The starting design is a 77-residue helical minibinder against a Fic family protein from Rufibacter sp. LB8.

Target sequence: MHKIAFEELYDWAGKYRTTQVQVGLLTPPPPKDIPVLLYQFVDNLNYKLSIAHTEKDHLEVLLYGHYEFVRIHPFNNGNGRTGRLLLNLLALKLGYQPMELYKREGDARGVYIQAMREADKGNFEALKELLRSELTRF

Starting binder: DDDDDDDEEDKSIFKILEKLAKAGFPFDMLVFVAFVLTGADDDEVIEFLYRQKKRLSKRKWRILLELVEEFLEERDD

Binder helix 1 lays Ile13 and Phe14 against target Leu85, while its Glu9 and Asp10 pair with target Arg81. Helix 2 presents Phe27, Leu30, Val31, Phe32 and Phe35 to a largely hydrophobic surface including target Leu9, Trp12 and Leu89. From helix 3, Gln52 and Arg55 reach target Glu8.

All structures and binding outcomes here are computed, not measured. The template is the best design so far, and residues belong to the binder unless assigned to the target.

## Round 1

The variant p.Asp7Met, p.Ala21Ile, p.Asp41Glu has higher predicted affinity than the starting design. Ala21 only grazes target Leu92, whereas the larger isoleucine rests against target Leu89, Leu92 and Lys93. Met7 gives up a salt bridge to target Lys103, and loop position 41 makes no lasting contact either way. The added packing probably explains the gain, and all three mutations enter the template.

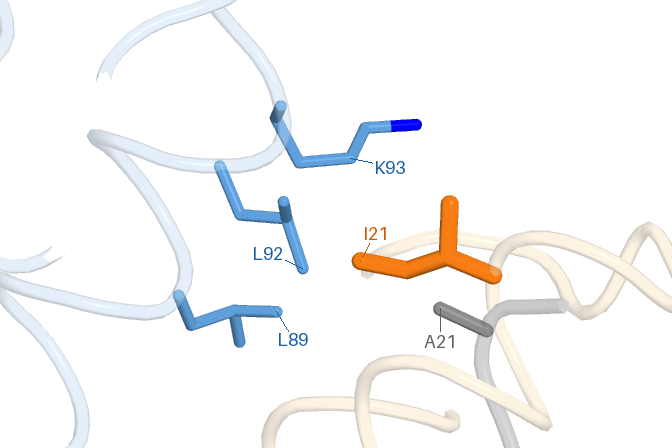
Position 21 in p.Ala21Ile (old side chain gray, new orange) beside target Leu89, Leu92 and Lys93 (blue). These views use one predicted model apiece and draw its polar contacts as dashes; the text counts only contacts that most of the models share.

## Round 2

My guess from the prediction is that p.Leu30Phe with p.Arg55Met greatly weakens binding. No reliable pose emerges. Phenylalanine may be too bulky where Leu30 meets target Leu89, and methionine cannot reproduce the salt bridge from Arg55 to target Glu8.

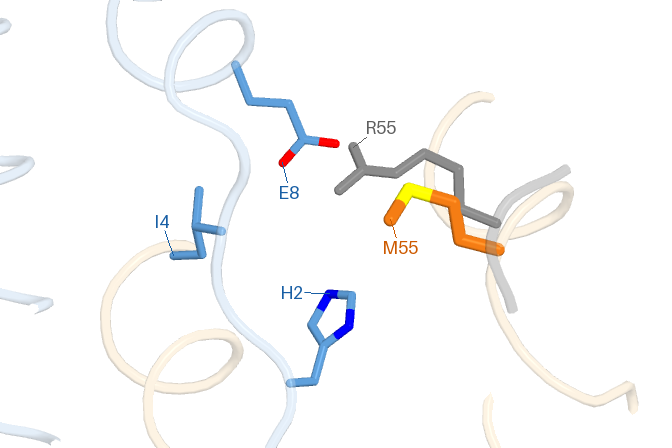
p.Arg55Met near target His2, Ile4 and Glu8.

## Round 3

Swapped into the template, p.Asp6Thr and p.Phe32Trp leave predicted binding about the same. Loop residue Thr6 settles against target Arg81, which aspartate only brushed. Trp32 keeps target Leu9 and Trp12 but trades target Ala5 and Glu8 for Leu38 and Val42. A larger ring seems to fit without benefit, and neither mutation is kept.

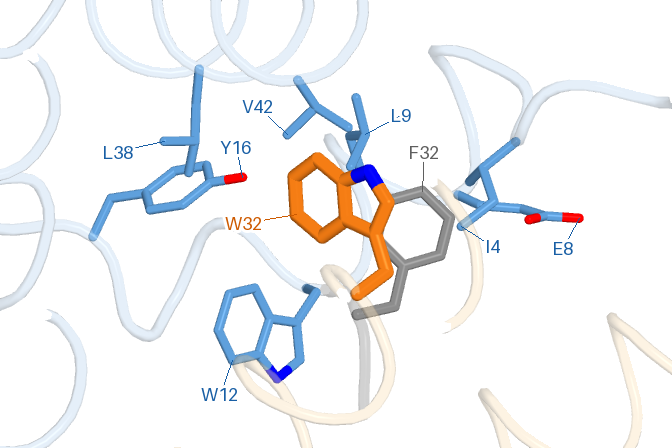
p.Phe32Trp among target Glu8, Leu9, Trp12, Leu38 and Val42.

## Round 4

Computationally, the binder carrying p.Phe27Glu, p.Phe32Trp and p.Phe48Tyr binds far less favorably than the template. Its placement is uncertain. Trp32 was tolerated in round 3, and Phe48 hardly reaches target Glu8, so suspicion falls on Glu27. It puts a charge where phenylalanine covered target Val42, Leu45, Leu49, Leu89 and Leu90.

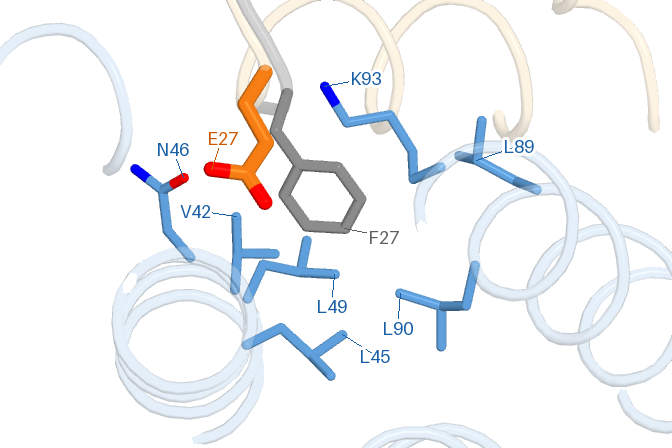
p.Phe27Glu laid onto the template's pose, near target Val42, Leu45, Leu49 and Leu89.

## Round 5

The variant p.Phe14Tyr, p.Glu18Met, p.Leu30Glu has much lower predicted affinity. The binder shifts, and all three positions lose their hold: 14 and 18 around target Leu92, and 30 on target Leu89. A new hydroxyl and a carboxylate plausibly suit these leucines poorly, though their effects cannot be separated.

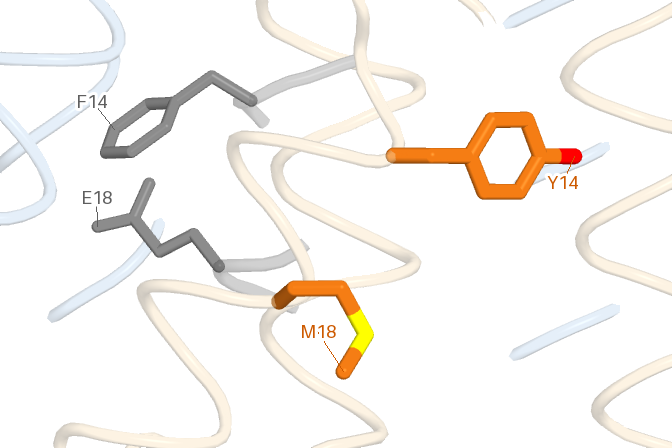
p.Phe14Tyr and p.Glu18Met, with the old binder laid onto the new pose and no target residue close enough to draw.

## Round 6

I expect p.Ile13Arg with p.Phe32Lys to weaken binding severely. In a shifted pose, Arg13 leaves target Leu85, and Lys32 retains only target Glu8, abandoning Ala5, Leu9 and Trp12. Asp10 also loses its salt bridge to target Arg81. Both mutations introduce charge at nonpolar contacts, which likely makes burial costly.

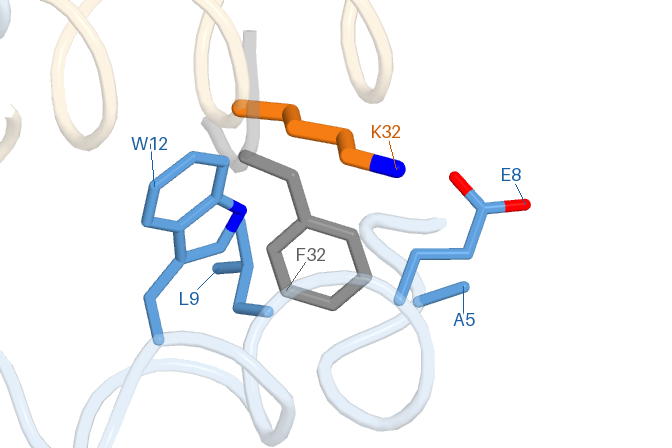
p.Phe32Lys with target Ala5, Glu8, Leu9 and Trp12.

## Round 7

Introduced together, p.Glu18Pro and p.Val36Ile sharply impair modelled binding. Position 18 still touches target Leu92, and position 36 target Trp12, but the binder moves and Glu9 and Asp10 lose their salt bridges to target Arg81. Proline lacks the amide hydrogen that helices rely on, so it may distort helix 1.

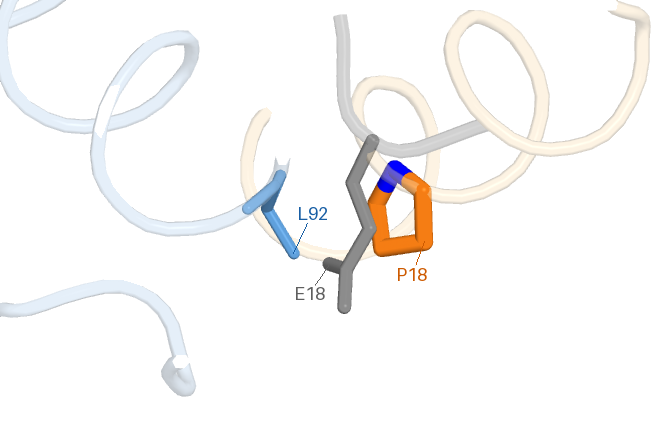
p.Glu18Pro beside target Leu92, with the old binder laid onto the new pose.

## Round 8

In the computation, the binder with p.Asp10Leu, p.Glu18Ile and p.Arg55Asp compares very poorly with the template. Ile18 maintains contact with target Leu92. Leu10 still lies against target Arg81 but cannot pair with its charge, and Asp55 puts a negative charge beside target Glu8, where arginine formed a salt bridge. These electrostatic losses are the likely cause.

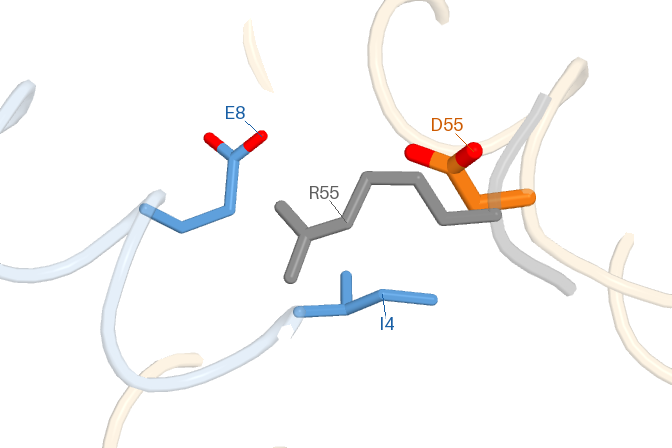
p.Arg55Asp near target Ile4 and Glu8.

## Round 9

Predicted affinity is far lower for the variant p.Phe14Arg, p.Glu18Asp, p.Phe32Leu. With no dependable pose, only the old contacts offer clues. Arginine brings charge to where Phe14 met target Asn88, Leu92 and Pro98, and the shorter Asp18 may not reach target Leu92. Leu32 preserves hydrophobic character at the target Leu9 patch.

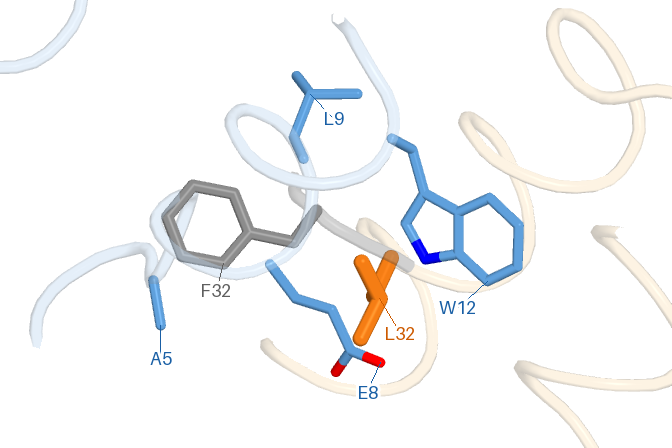
p.Phe32Leu with target Ala5, Glu8, Leu9 and Trp12.

## Round 10

My reading of the prediction is that p.Leu30Ala with p.Phe32Asn weakens binding greatly. Ala30 scarcely reaches target Leu89, which leucine covered. Asn32 keeps target Leu9 and hydrogen-bonds to the backbone of target Ala5, but loses target Glu8 and Trp12. One polar bond apparently cannot repay the packing lost at two positions.

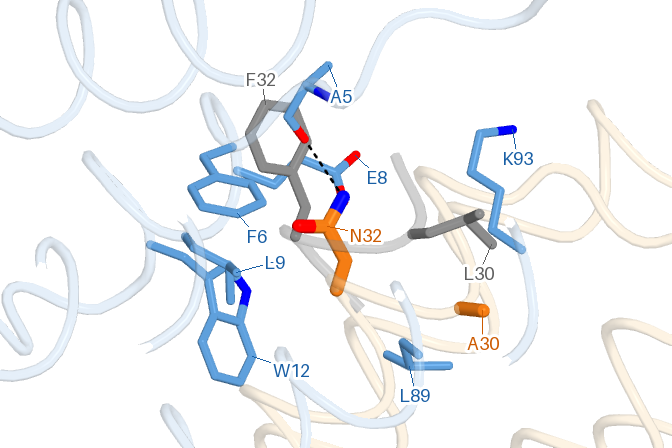
p.Phe32Asn and p.Leu30Ala near target Ala5, Leu9, Trp12 and Leu89.

## Round 11

Swapped into the template, p.Phe27Leu and p.Gly39His boost predicted binding. Leu27 keeps target Val42, Leu45 and Asn46 while releasing target Leu49, Leu89 and Leu90. At position 39 in helix 2, glycine had no lasting contact, but histidine nestles against target Trp12, Phe75 and Gly78 and hydrogen-bonds to target Thr82. That polar ring may supply the gain, though it is not tested alone. Both mutations are carried forward.

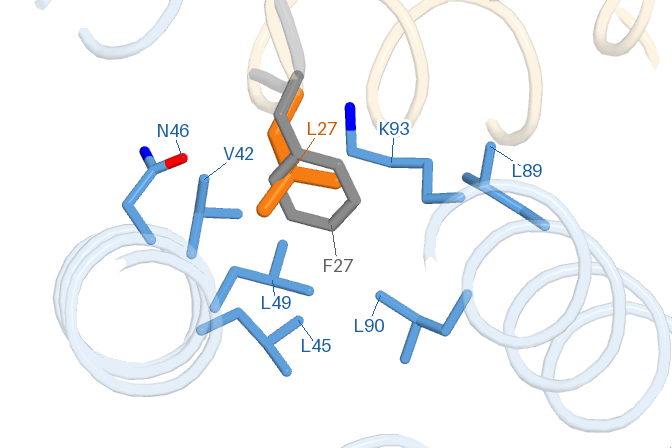
p.Phe27Leu among target Val42, Leu45, Asn46, Leu49, Leu89 and Leu90.

## Round 12

Computationally, the binder carrying p.Asp1Gln and p.Asp28Tyr binds comparably to the template. Gln1 drops the terminal aspartate's contacts with target Gly80 and Tyr102, while Tyr28 keeps target Ala5 but loses target His2. These contacts seem to matter little, and the template stays.

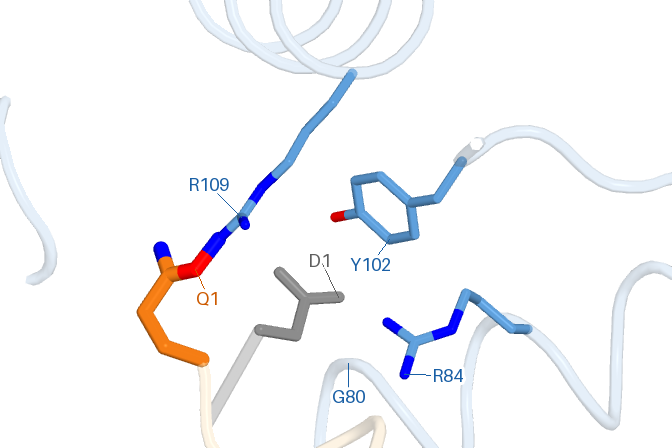
p.Asp1Gln near target Gly80, Arg84, Tyr102 and Arg109.

## Round 13

The variant p.Asp6Leu, p.Leu27Glu has much lower predicted affinity. Leu6 leans on target Arg81, as threonine did in round 3. Glu27 leaves target Val42, Leu45 and Asn46 for a salt bridge with target Lys93, and the shifted binder loses the pairing of Asp10 with target Arg81. As in round 4, charge at 27 looks unsuited to this patch.

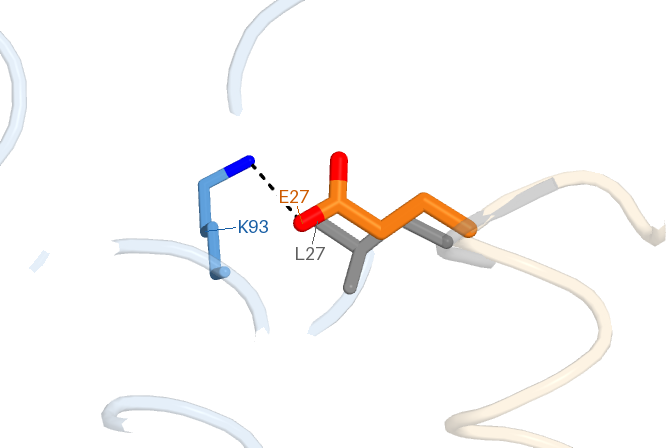
p.Leu27Glu beside target Lys93, with the old binder laid onto the new pose.

## Round 14

I expect p.Leu27Arg, p.Phe32Trp and p.Arg55Thr together to weaken binding greatly. The binder finds no convincing pose. Arg27 brings positive charge to the nonpolar site at target Val42 and Leu45, and Thr55 cannot form a salt bridge with target Glu8. Either seems a likelier cause than the previously tolerated Trp32.

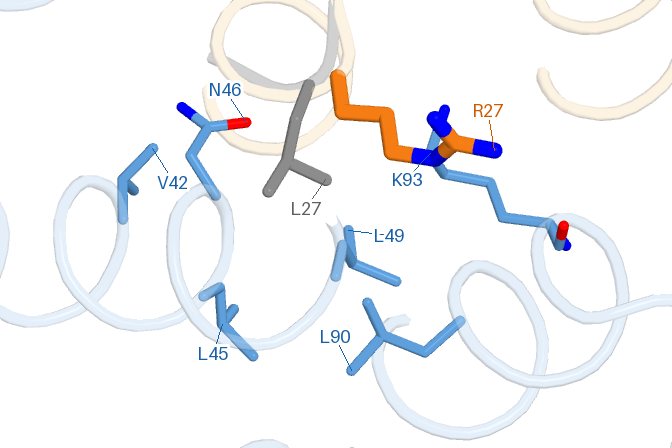
p.Leu27Arg laid onto the template's pose, near target Val42, Leu45 and Asn46.

## Round 15

Placed in the template, p.Phe14Leu and p.Asp28Ala improve modelled binding. Leu14 retains target Asn88, Leu92 and Pro98 but yields target Leu85, which Asp10 now touches, and Leu17 gains target Leu89. Ala28 only skims target Ala5 and Val42, where aspartate lay against target His2 and Ala5. Helix 1 may seat better, or removing charge beside a nonpolar surface may help. Both mutations join the template.

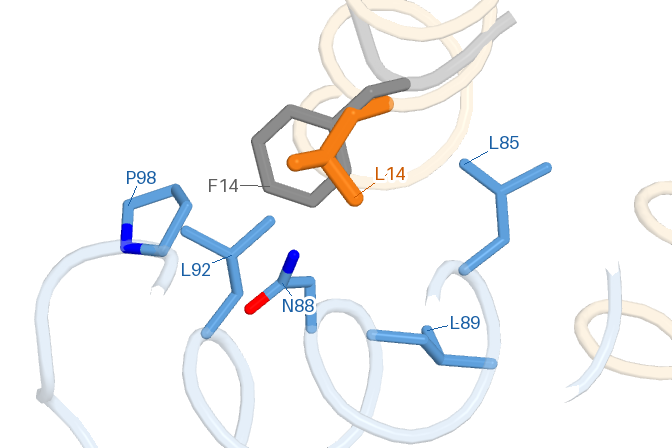
p.Phe14Leu among target Leu85, Asn88, Leu89, Leu92 and Pro98.

## Round 16

In the computation, the binder with p.Phe32Leu and p.Asp76Asn binds much like the template. Leu32 keeps target Glu8 and Leu9 and exchanges target Trp12 for Ala5, while position 76 in helix 4 remains off the interface. Neither is kept, but the result suggests that round 9 suffered from its helix 1 mutations.

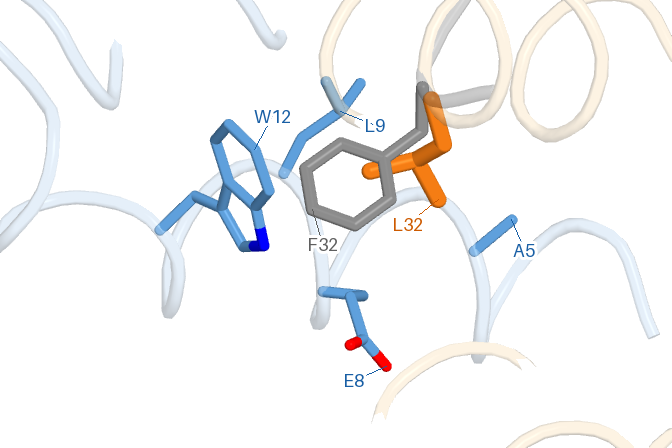
p.Phe32Leu beside target Ala5, Glu8, Leu9 and Trp12.

## Round 17

The variant p.Phe35Tyr, p.Glu44Gln has far lower predicted affinity. Phe35 fills a pocket of target Leu9, Trp12, Leu38, Phe69, Phe75 and Thr82, of which tyrosine retains only Phe75, and His39 loses its hydrogen bond. Gln44 in helix 3 trades a salt bridge with target Lys15 for contact with target Trp12. The pocket probably cannot accommodate a hydroxyl, though the lost charge may contribute.

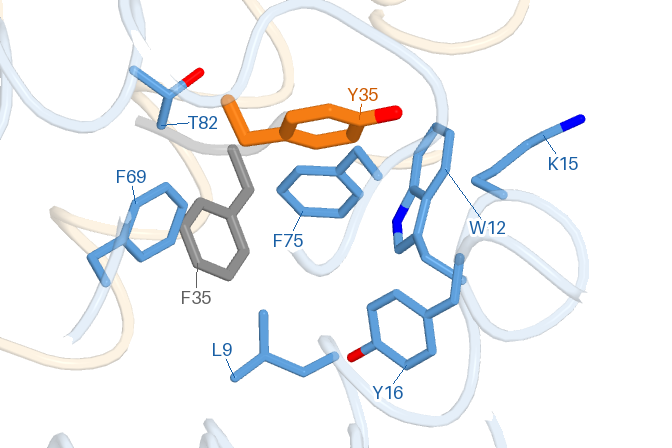
p.Phe35Tyr near target Leu9, Trp12, Phe69, Phe75 and Thr82.

## The final design and what the target wants

The best design is the template from round 15, carrying p.Asp7Met, p.Phe14Leu, p.Ala21Ile, p.Phe27Leu, p.Asp28Ala, p.Gly39His and p.Asp41Glu. It has a confidently modelled interface and is predicted to bind far better than the start.

Final binder: DDDDDDMEEDKSILKILEKLIKAGFPLAMLVFVAFVLTHAEDDEVIEFLYRQKKRLSKRKWRILLELVEEFLEERDD

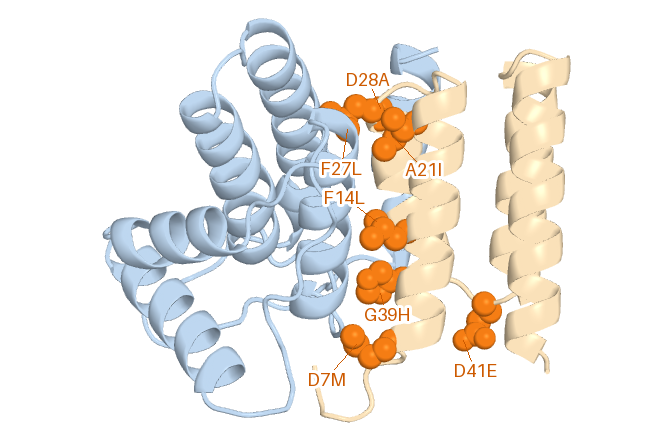
The final complex, with the target pale blue, the binder pale orange and the changed side chains as orange spheres.

Because mutations came in groups, preferences at single positions are inferences. The predictions favor a hydrophobic core, with Ile13, Leu14, Leu17, Ile21 and Leu30 along target Leu85, Leu89 and Leu92, Leu27 against target Val42 and Leu45, and Phe35 in the pocket beside target Phe69. Position 32 accepts phenylalanine, tryptophan or leucine, and histidine at 39 offers both ring packing and a hydrogen bond to target Thr82.

Around this core, they favor complementary charges: Glu9 and Asp10 for target Arg81, Glu44 for target Lys15, and Arg55 for target Glu8. They disfavor charge at 13, 14, 27, 30 or 32, asparagine at 32, tyrosine at 14 or 35, a much larger or smaller residue at 30, proline at 18, and loss of the arginine at 55.